Scientist: Which surface does this minibinder cover on its target, the RNA 2',3'-cyclic phosphodiesterase from unclassified Betaproteobacteria?

Colleague: It lies across an arginine-rich helix, the neighbouring strands and a loop near the N-terminus. All structures and binding effects here are inferred by computation, not measured.

Scientist: The target sequence is MNTKPLRLFFALWPEEPVRRELGRWSGAMHRLCTGRRMISANLHVTLAFLGQVDARRCGSIVDAARGVRVRPFVLRLDEPGYWSHNHIAWLRASDPPGELAAMVAELRATLGQSGIGFDPKPFVAHVTMVRNARPPREDWPTLNPVEWAVNGFSLISSERDESGPYYRTAAGPFASPQANGPTGN

The starting binder, our first template, is SLSEAELKELREDLLAAYMKMTKKQQKAFREAVQERLKDKGLSPAERKAFRSLWEGSQVLDAVEAGRNQ

Computed backbone of the complex, before any changes:
């Protein structure tokens, strides 16, 4: 039996309480625009889209991710907005940490060195809140910024059924040992 | 021992075969890979290759589980 092609991407995937805080933002933003609200379980920051990949390349994809050094950081998601070209309402980091930019740059470099394709658009640290959205009817709500302590990133599979897209962690989290932690590999 | 290019090709071939295995065969395959990783005689390249094979099999298992909900 041949398996379906894999659809993969790398992401920061929130846990509680960050997921719940992002969910509050998505609800408040959805009330101000039309469209399809992202369910809380699907809220994430995409680091790199790989798209459709050959399943035989899973080892190389994991190898690329293992080569990335991760220094922990706090991601502060504080700026709601709307992109008219793709009809997405989003929450982003207005001042993203340098550790995140370095991690994404290193991830893209290791993927390129391994011959693994990815979407080359510039990285913008954001969470998609509503798809098929119209511009908000009023100013965005004022809610507390989301403070997200990030220690690693994950490989996610994107699947689709009659209810729409759903996601599963395929590998990870990929993290570096802490400075005070156990002996590394 | 095999070159890095030979190890890469072998890894890809083994993952292609893994996708065609039964669940029982897949379990036996994963156990064999883990047992091989205990071999202190592996070269660094071989150890990396077996670790990546283990991780690749875990990716494939996770995807298959989601499709069979």
């Amino acid at each position: 039996m041949n398996t379906k092609p894999l659809r993969l991407f790398f992401a920061l995937w929130p846990e509680e309480p960050v997921r719940r805080e992002l969910g509050r933002w998505s609800g408040a933003m959805h009330r101000l625009c039309t469209g399809r609200r992202m369910i809380s379980a699907n809220l994430h920051v995409t680091l790199a889209f790989l798209g459709q990949v050959d399943a035989r390349r899973c080892g190389s994809i994991v190898d690329a991710a293992r080569g990335v050094r991760v220094r922990p950081f706090v991601l502060r998601l504080d700026e709601p907005g709307y992109w008219s070209h793709n009809h997405i309402a989003w929450l982003r980091a207005s001042d993203p940490p340098g550790e995140l930019a370095a991690m994404v740059a290193e991830l893209r470099a290791t993927l390129g060195q391994s011959g693994i394709g990815f979407d080359p658009k510039p990285f913008v640290a954001h969470v998609t809140m509503v798809r098929n959205a119209r511009p908000p009817r009023e100013d965005w709500p004022t809610l507390n910024p989301v403070e997200w302590a990030v220690n690693g990133f994950s490989l996610i599979s994107s699947e689709r059924d009659e209810s729409g897209p759903y996601y599963r962690t395929a590998a990870g989290p990929f993290a570096s040992p802490q400075a005070n932690g156990p002996t590394g590999n | 021992s095999l070159s890095e290019a030979e190890l890469k090709e072998l890894r890809e071939d083994l993952l292609a075969a893994y996708m065609k295995m039964t669940k029982k065969q897949q379990k036996a395959f994963r156990e064999a890979v883990q047992e091989r990783l205990k071999d202190k005689g592996l070269s660094p390249a071989e150890r990396k290759a077996f670790r990546s094979l283990w991780e690749g099999s875990q990716v494939l298992d996770a995807v298959e589980a989601g499709r069979n909900q």

Each round makes one substitution in the template, the best binder so far. What does E64G do?

Colleague: It is predicted to be harmless, and the template stays. Neither residue at this helix 3 position contacts the target steadily. Binder R67 loses several contacts, including its salt bridge to target E159, at no apparent cost.

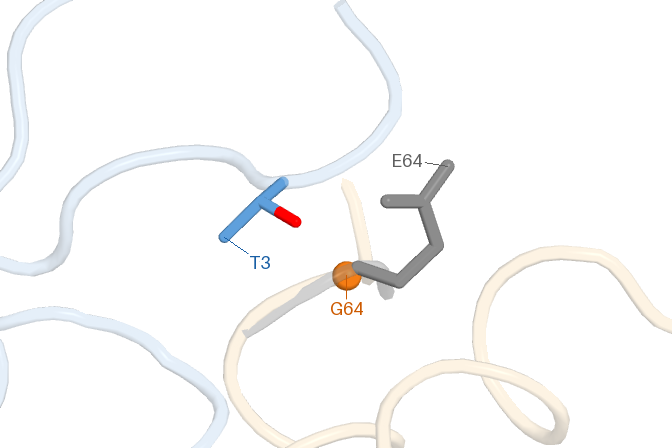
E64G near target T3, with the old side chain gray, the new one orange and target residues blue. Throughout, dashed lines are the polar contacts of just the one model drawn; only those that persist from model to model count as bonds in the text.

Scientist: And G66F?

Colleague: It is far inferior by the score. The glycine's backbone hydrogen-bonds to target Y166, whereas the variant cannot be placed reliably. There may be no room for a ring here.

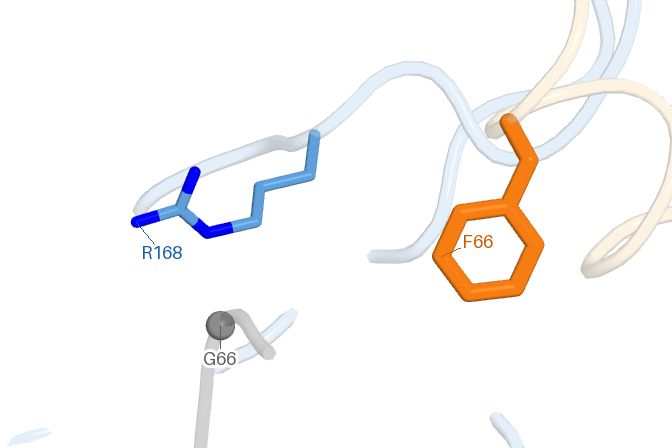
G66F laid onto the template's pose, near target R168.

Scientist: What about E55Q?

Colleague: That is predicted to be very harmful. Binder E55 rests against target V62 and R66, forming a salt bridge with the latter. Glutamine leaves the binding mode uncertain despite its similar size, suggesting that the charge matters.

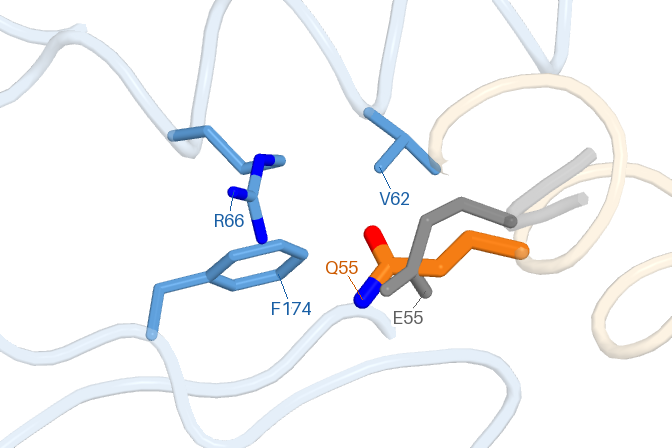
E55Q with target V62, R66 and F174.

Scientist: And E55G, at the same position?

Colleague: It too is far inferior by the score, with no dependable pose. Glycine removes both charge and packing surface, and may also loosen helix 3.

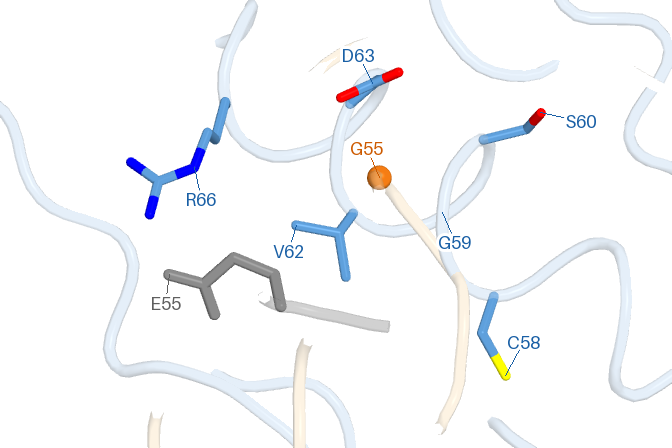
E55G laid onto the template's pose, near target V62, D63 and R66.

Scientist: How does E12Y fare in helix 1?

Colleague: The prediction is that it is very harmful. Binder E12 lies against target R56 and pairs with target R57. Tyrosine offers these arginines no negative charge, which may be why the variant finds no clear placement.

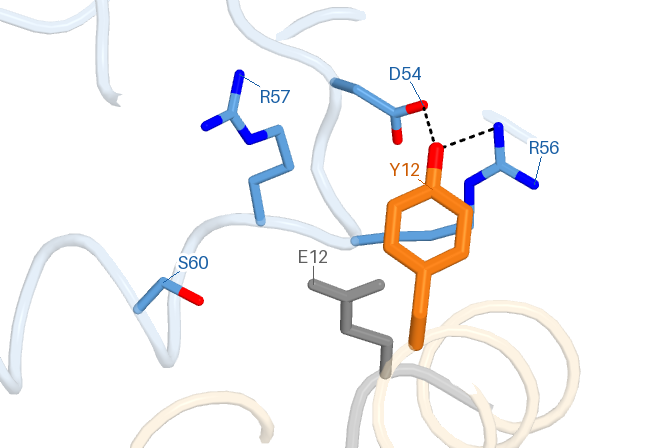
E12Y with target D54, R56, R57 and S60.

Scientist: What happens with V63H?

Colleague: By the score, it is inferior. Valine meets target L6, a hydrophobic partner that probably suits the larger, more polar histidine less well. The variant's own contacts are uncertain.

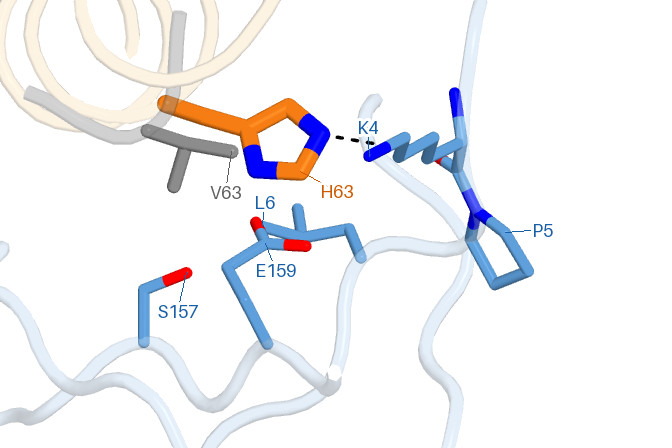
V63H with target L6, S157 and E159.

Scientist: And M19V?

Colleague: It is far superior by the score and becomes the template. Methionine in helix 1 sits against target A55, while valine only grazes target N2 and A55. Binder A16 loses its packing with target R56, but binder V59 gains target L155 and binder L60 gains target A55. The shorter side chain may let helix 3 settle closer.

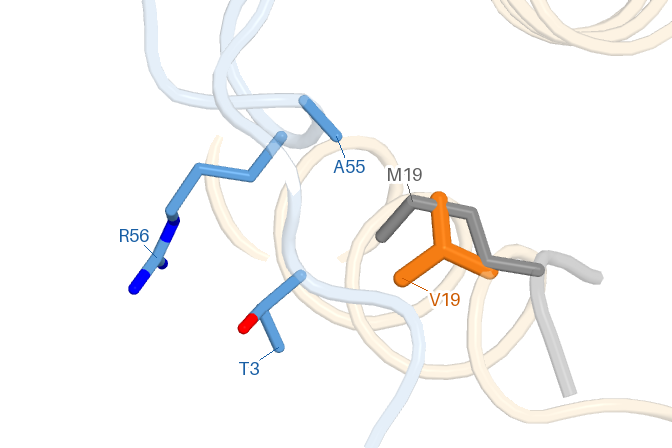
M19V with target T3, A55 and R56.

Scientist: What does K8H do?

Colleague: It is predicted to be harmless, but is not kept. Lysine sits near the like charge of target R57, and histidine just brushes target S60. Easing that repulsion seems to matter little.

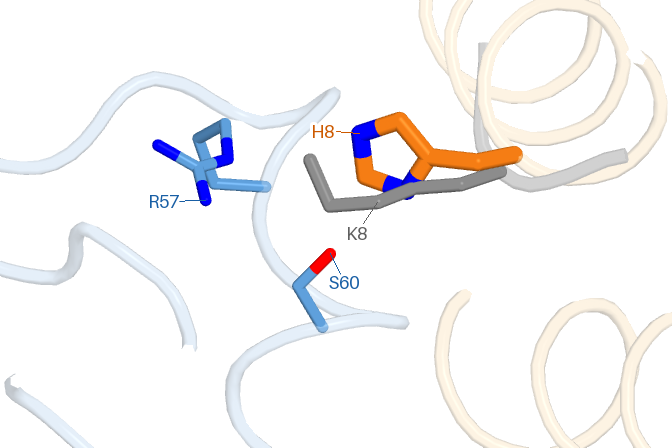
K8H with target R57 and S60.

Scientist: And D13P?

Colleague: This substitution is predicted to be very harmful, leaving no trustworthy pose. It removes a salt bridge to target R56 and puts proline, which lacks a backbone amide hydrogen, inside helix 1. Either could be responsible.

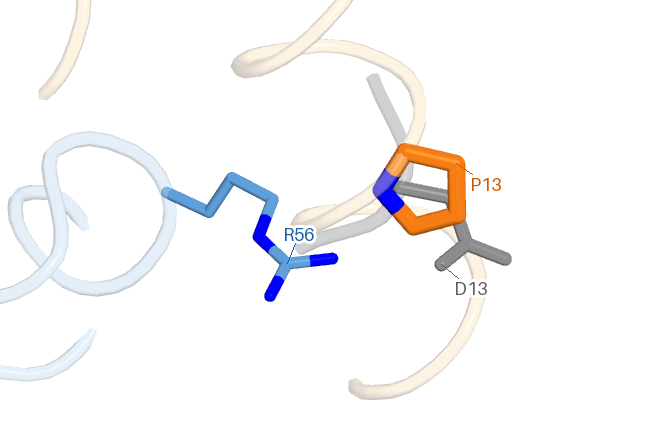
D13P with target R56.

Scientist: How about G56N?

Colleague: The variant is far inferior by the score. This helix 3 glycine lightly touches target C58 and G59, and with asparagine the placement becomes unreliable. The helices probably pass too closely to admit that side chain.

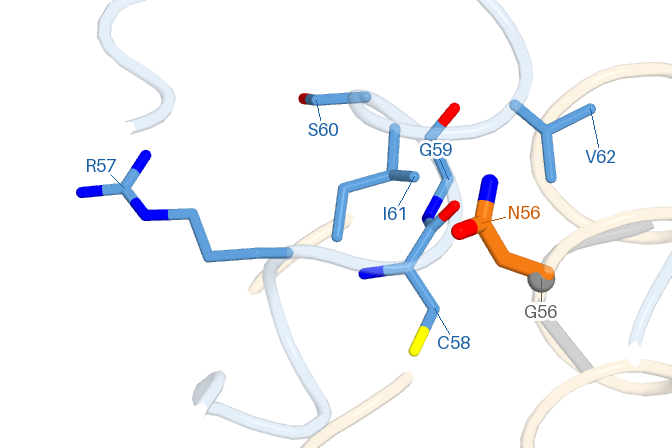
G56N laid onto the template's pose, near target C58 and G59.

Scientist: What comes of A16E?

Colleague: It is about level by the score, so the template keeps alanine. A glancing contact with target R56 becomes a salt bridge, perhaps redundant because binder D13 already pairs with that arginine.

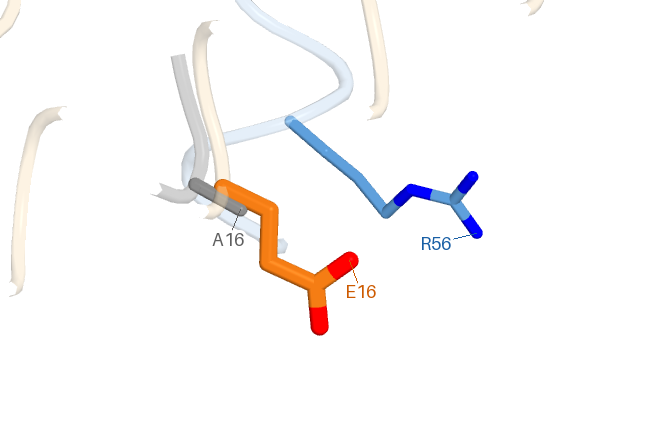
A16E with target R56.

Scientist: And R67F?

Colleague: That is predicted to be harmful. Near the end of helix 3, arginine hydrogen-bonds to the backbone of target K4 and P5 and forms a salt bridge with target E159. Phenylalanine still leans on target K4 but supplies none of those polar links.

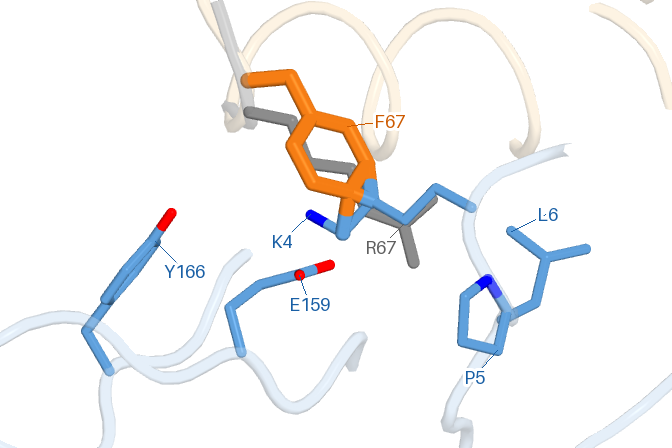
R67F with target K4, P5 and E159.

Scientist: What about Q58A?

Colleague: It is predicted to be helpful, and joins M19V in the template. Both residues only skim target A170, so the contacts don't explain the gain. Alanine's preference for helices might contribute.

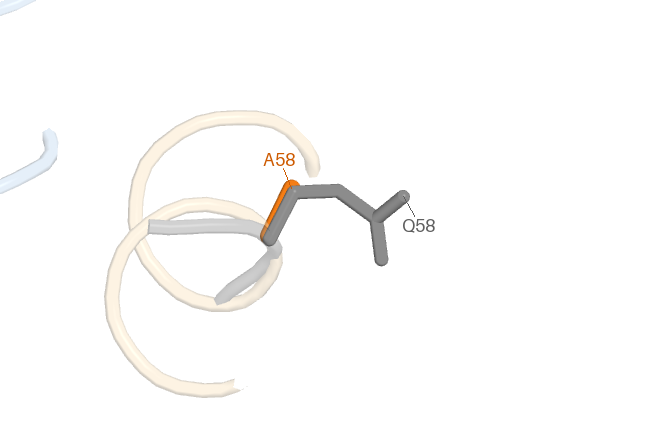
Q58A, with no target residue close enough to be drawn.

Scientist: How does R67I do?

Colleague: By the score it is far inferior, and its pose is unresolved. Isoleucine cannot reproduce arginine's hydrogen bond to the target P5 backbone or its salt bridge with target E159. As with phenylalanine, hydrophobic bulk seems a poor replacement.

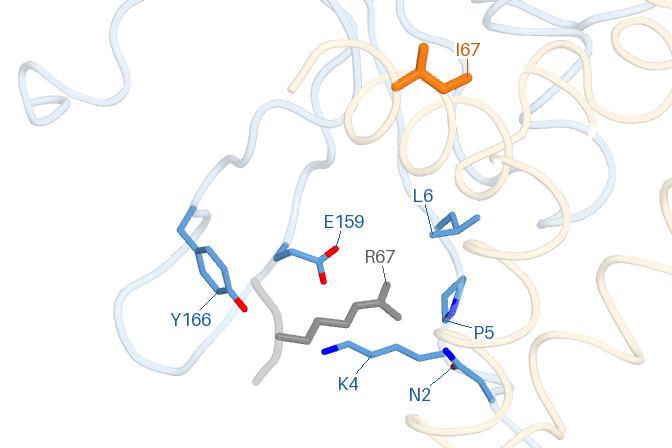
R67I laid onto the template's pose, near target K4, P5 and E159.

Scientist: And R11S?

Colleague: It is superior by the score and is carried into the template. Arginine in helix 1 forms a salt bridge with target D63, while serine has no lasting contact. Binder S52 also loses a hydrogen bond to the target G59 backbone. These losses leave the improvement unexplained.

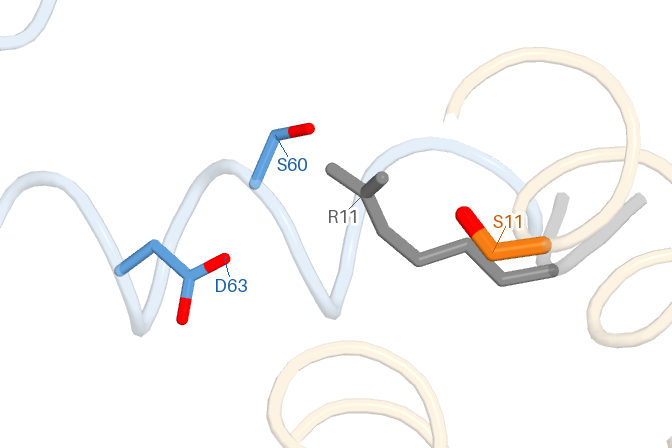
R11S with target S60 and D63.

Scientist: What does S52A change?

Colleague: It is predicted to be harmless, and the template stands. Alanine keeps serine's packing against target G59 but drops its hydrogen bond to target D63. Binder E55 gains packing with target R66, which may compensate.

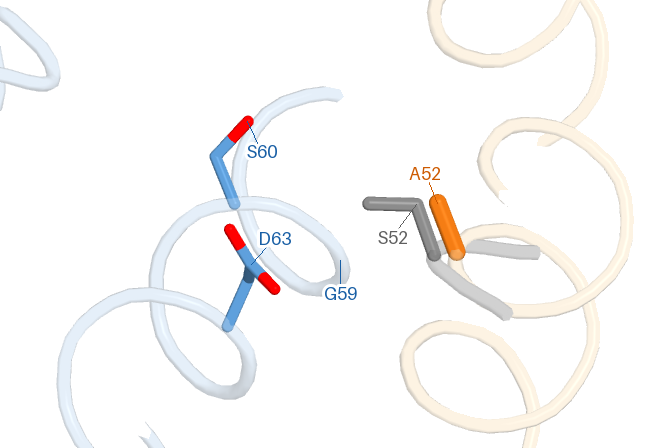
S52A with target G59, S60 and D63.

Scientist: And A58P?

Colleague: This round's variant is far inferior by the score and has no reliable placement. Alanine hardly reaches target A170, so distortion of helix 3 by proline is a likelier cause than lost contact.

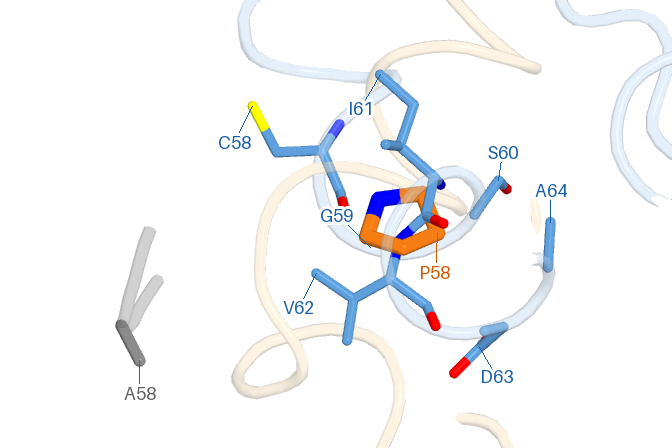
A58P laid onto the template's pose, near target C58 through A64.

Scientist: What about V63L?

Colleague: It is predicted to be harmful. Leucine keeps valine's contact with target L6 and adds target L8 and S157, but binder R67 loses its packing with target K4 and its hydrogen bonds to the backbone of target K4 and P5. Extra bulk may displace the helix end, which would fit histidine's result too.

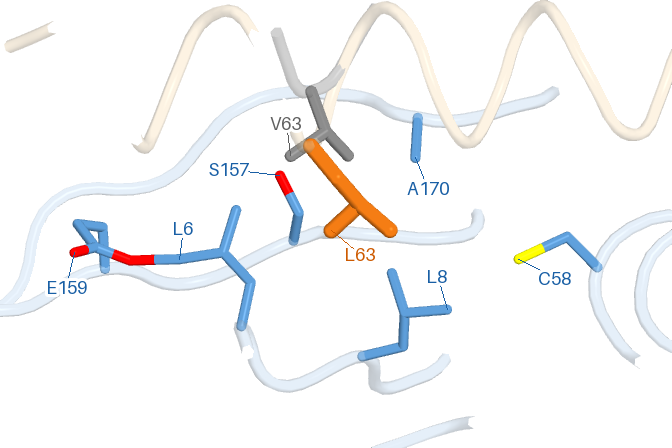
V63L with target L6, L8 and S157.

Scientist: Which design is best overall?

Colleague: The one carrying R11S, M19V and Q58A, which is far superior to the start by the score and has a confidently predicted interface. Its sequence is SLSEAELKELSEDLLAAYVKMTKKQQKAFREAVQERLKDKGLSPAERKAFRSLWEGSAVLDAVEAGRNQ

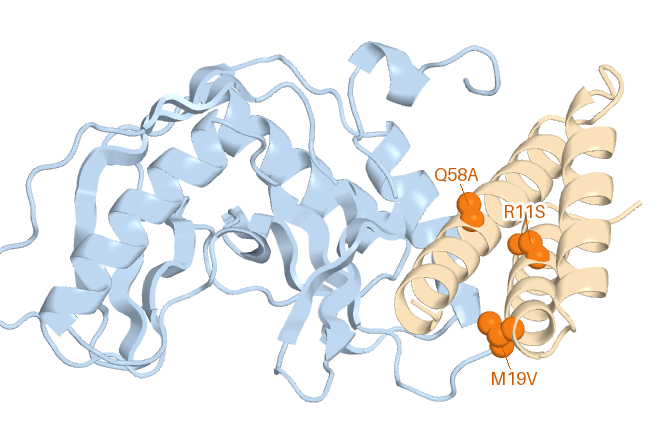
The final complex, with the target pale blue, the binder pale orange and side chains that differ from the start as orange spheres.

Scientist: So what does this target want from a binder?

Colleague: The predictions favor a close-fitting hydrophobic face on helix 3: binder V59 and L60 around target A55, C58, L155 and A170, and a compact V63 against target L6. They favor arginine at binder position 67, reaching target E159 and the loop backbone. Acidic side chains suit the arginine-rich helix, with binder E12 and D13 facing target R56 and R57. Glutamate is also preferred at binder position 55, although in the final model it rests on target V62 without its earlier salt bridge.

On the binder, they also favor the smaller residues at 11, 19 and 58. They disfavor bulk in place of G56 or G66, larger residues at 63, hydrophobic replacements at 67 and proline within either contacting helix. An added contact alone does not ensure better predicted binding.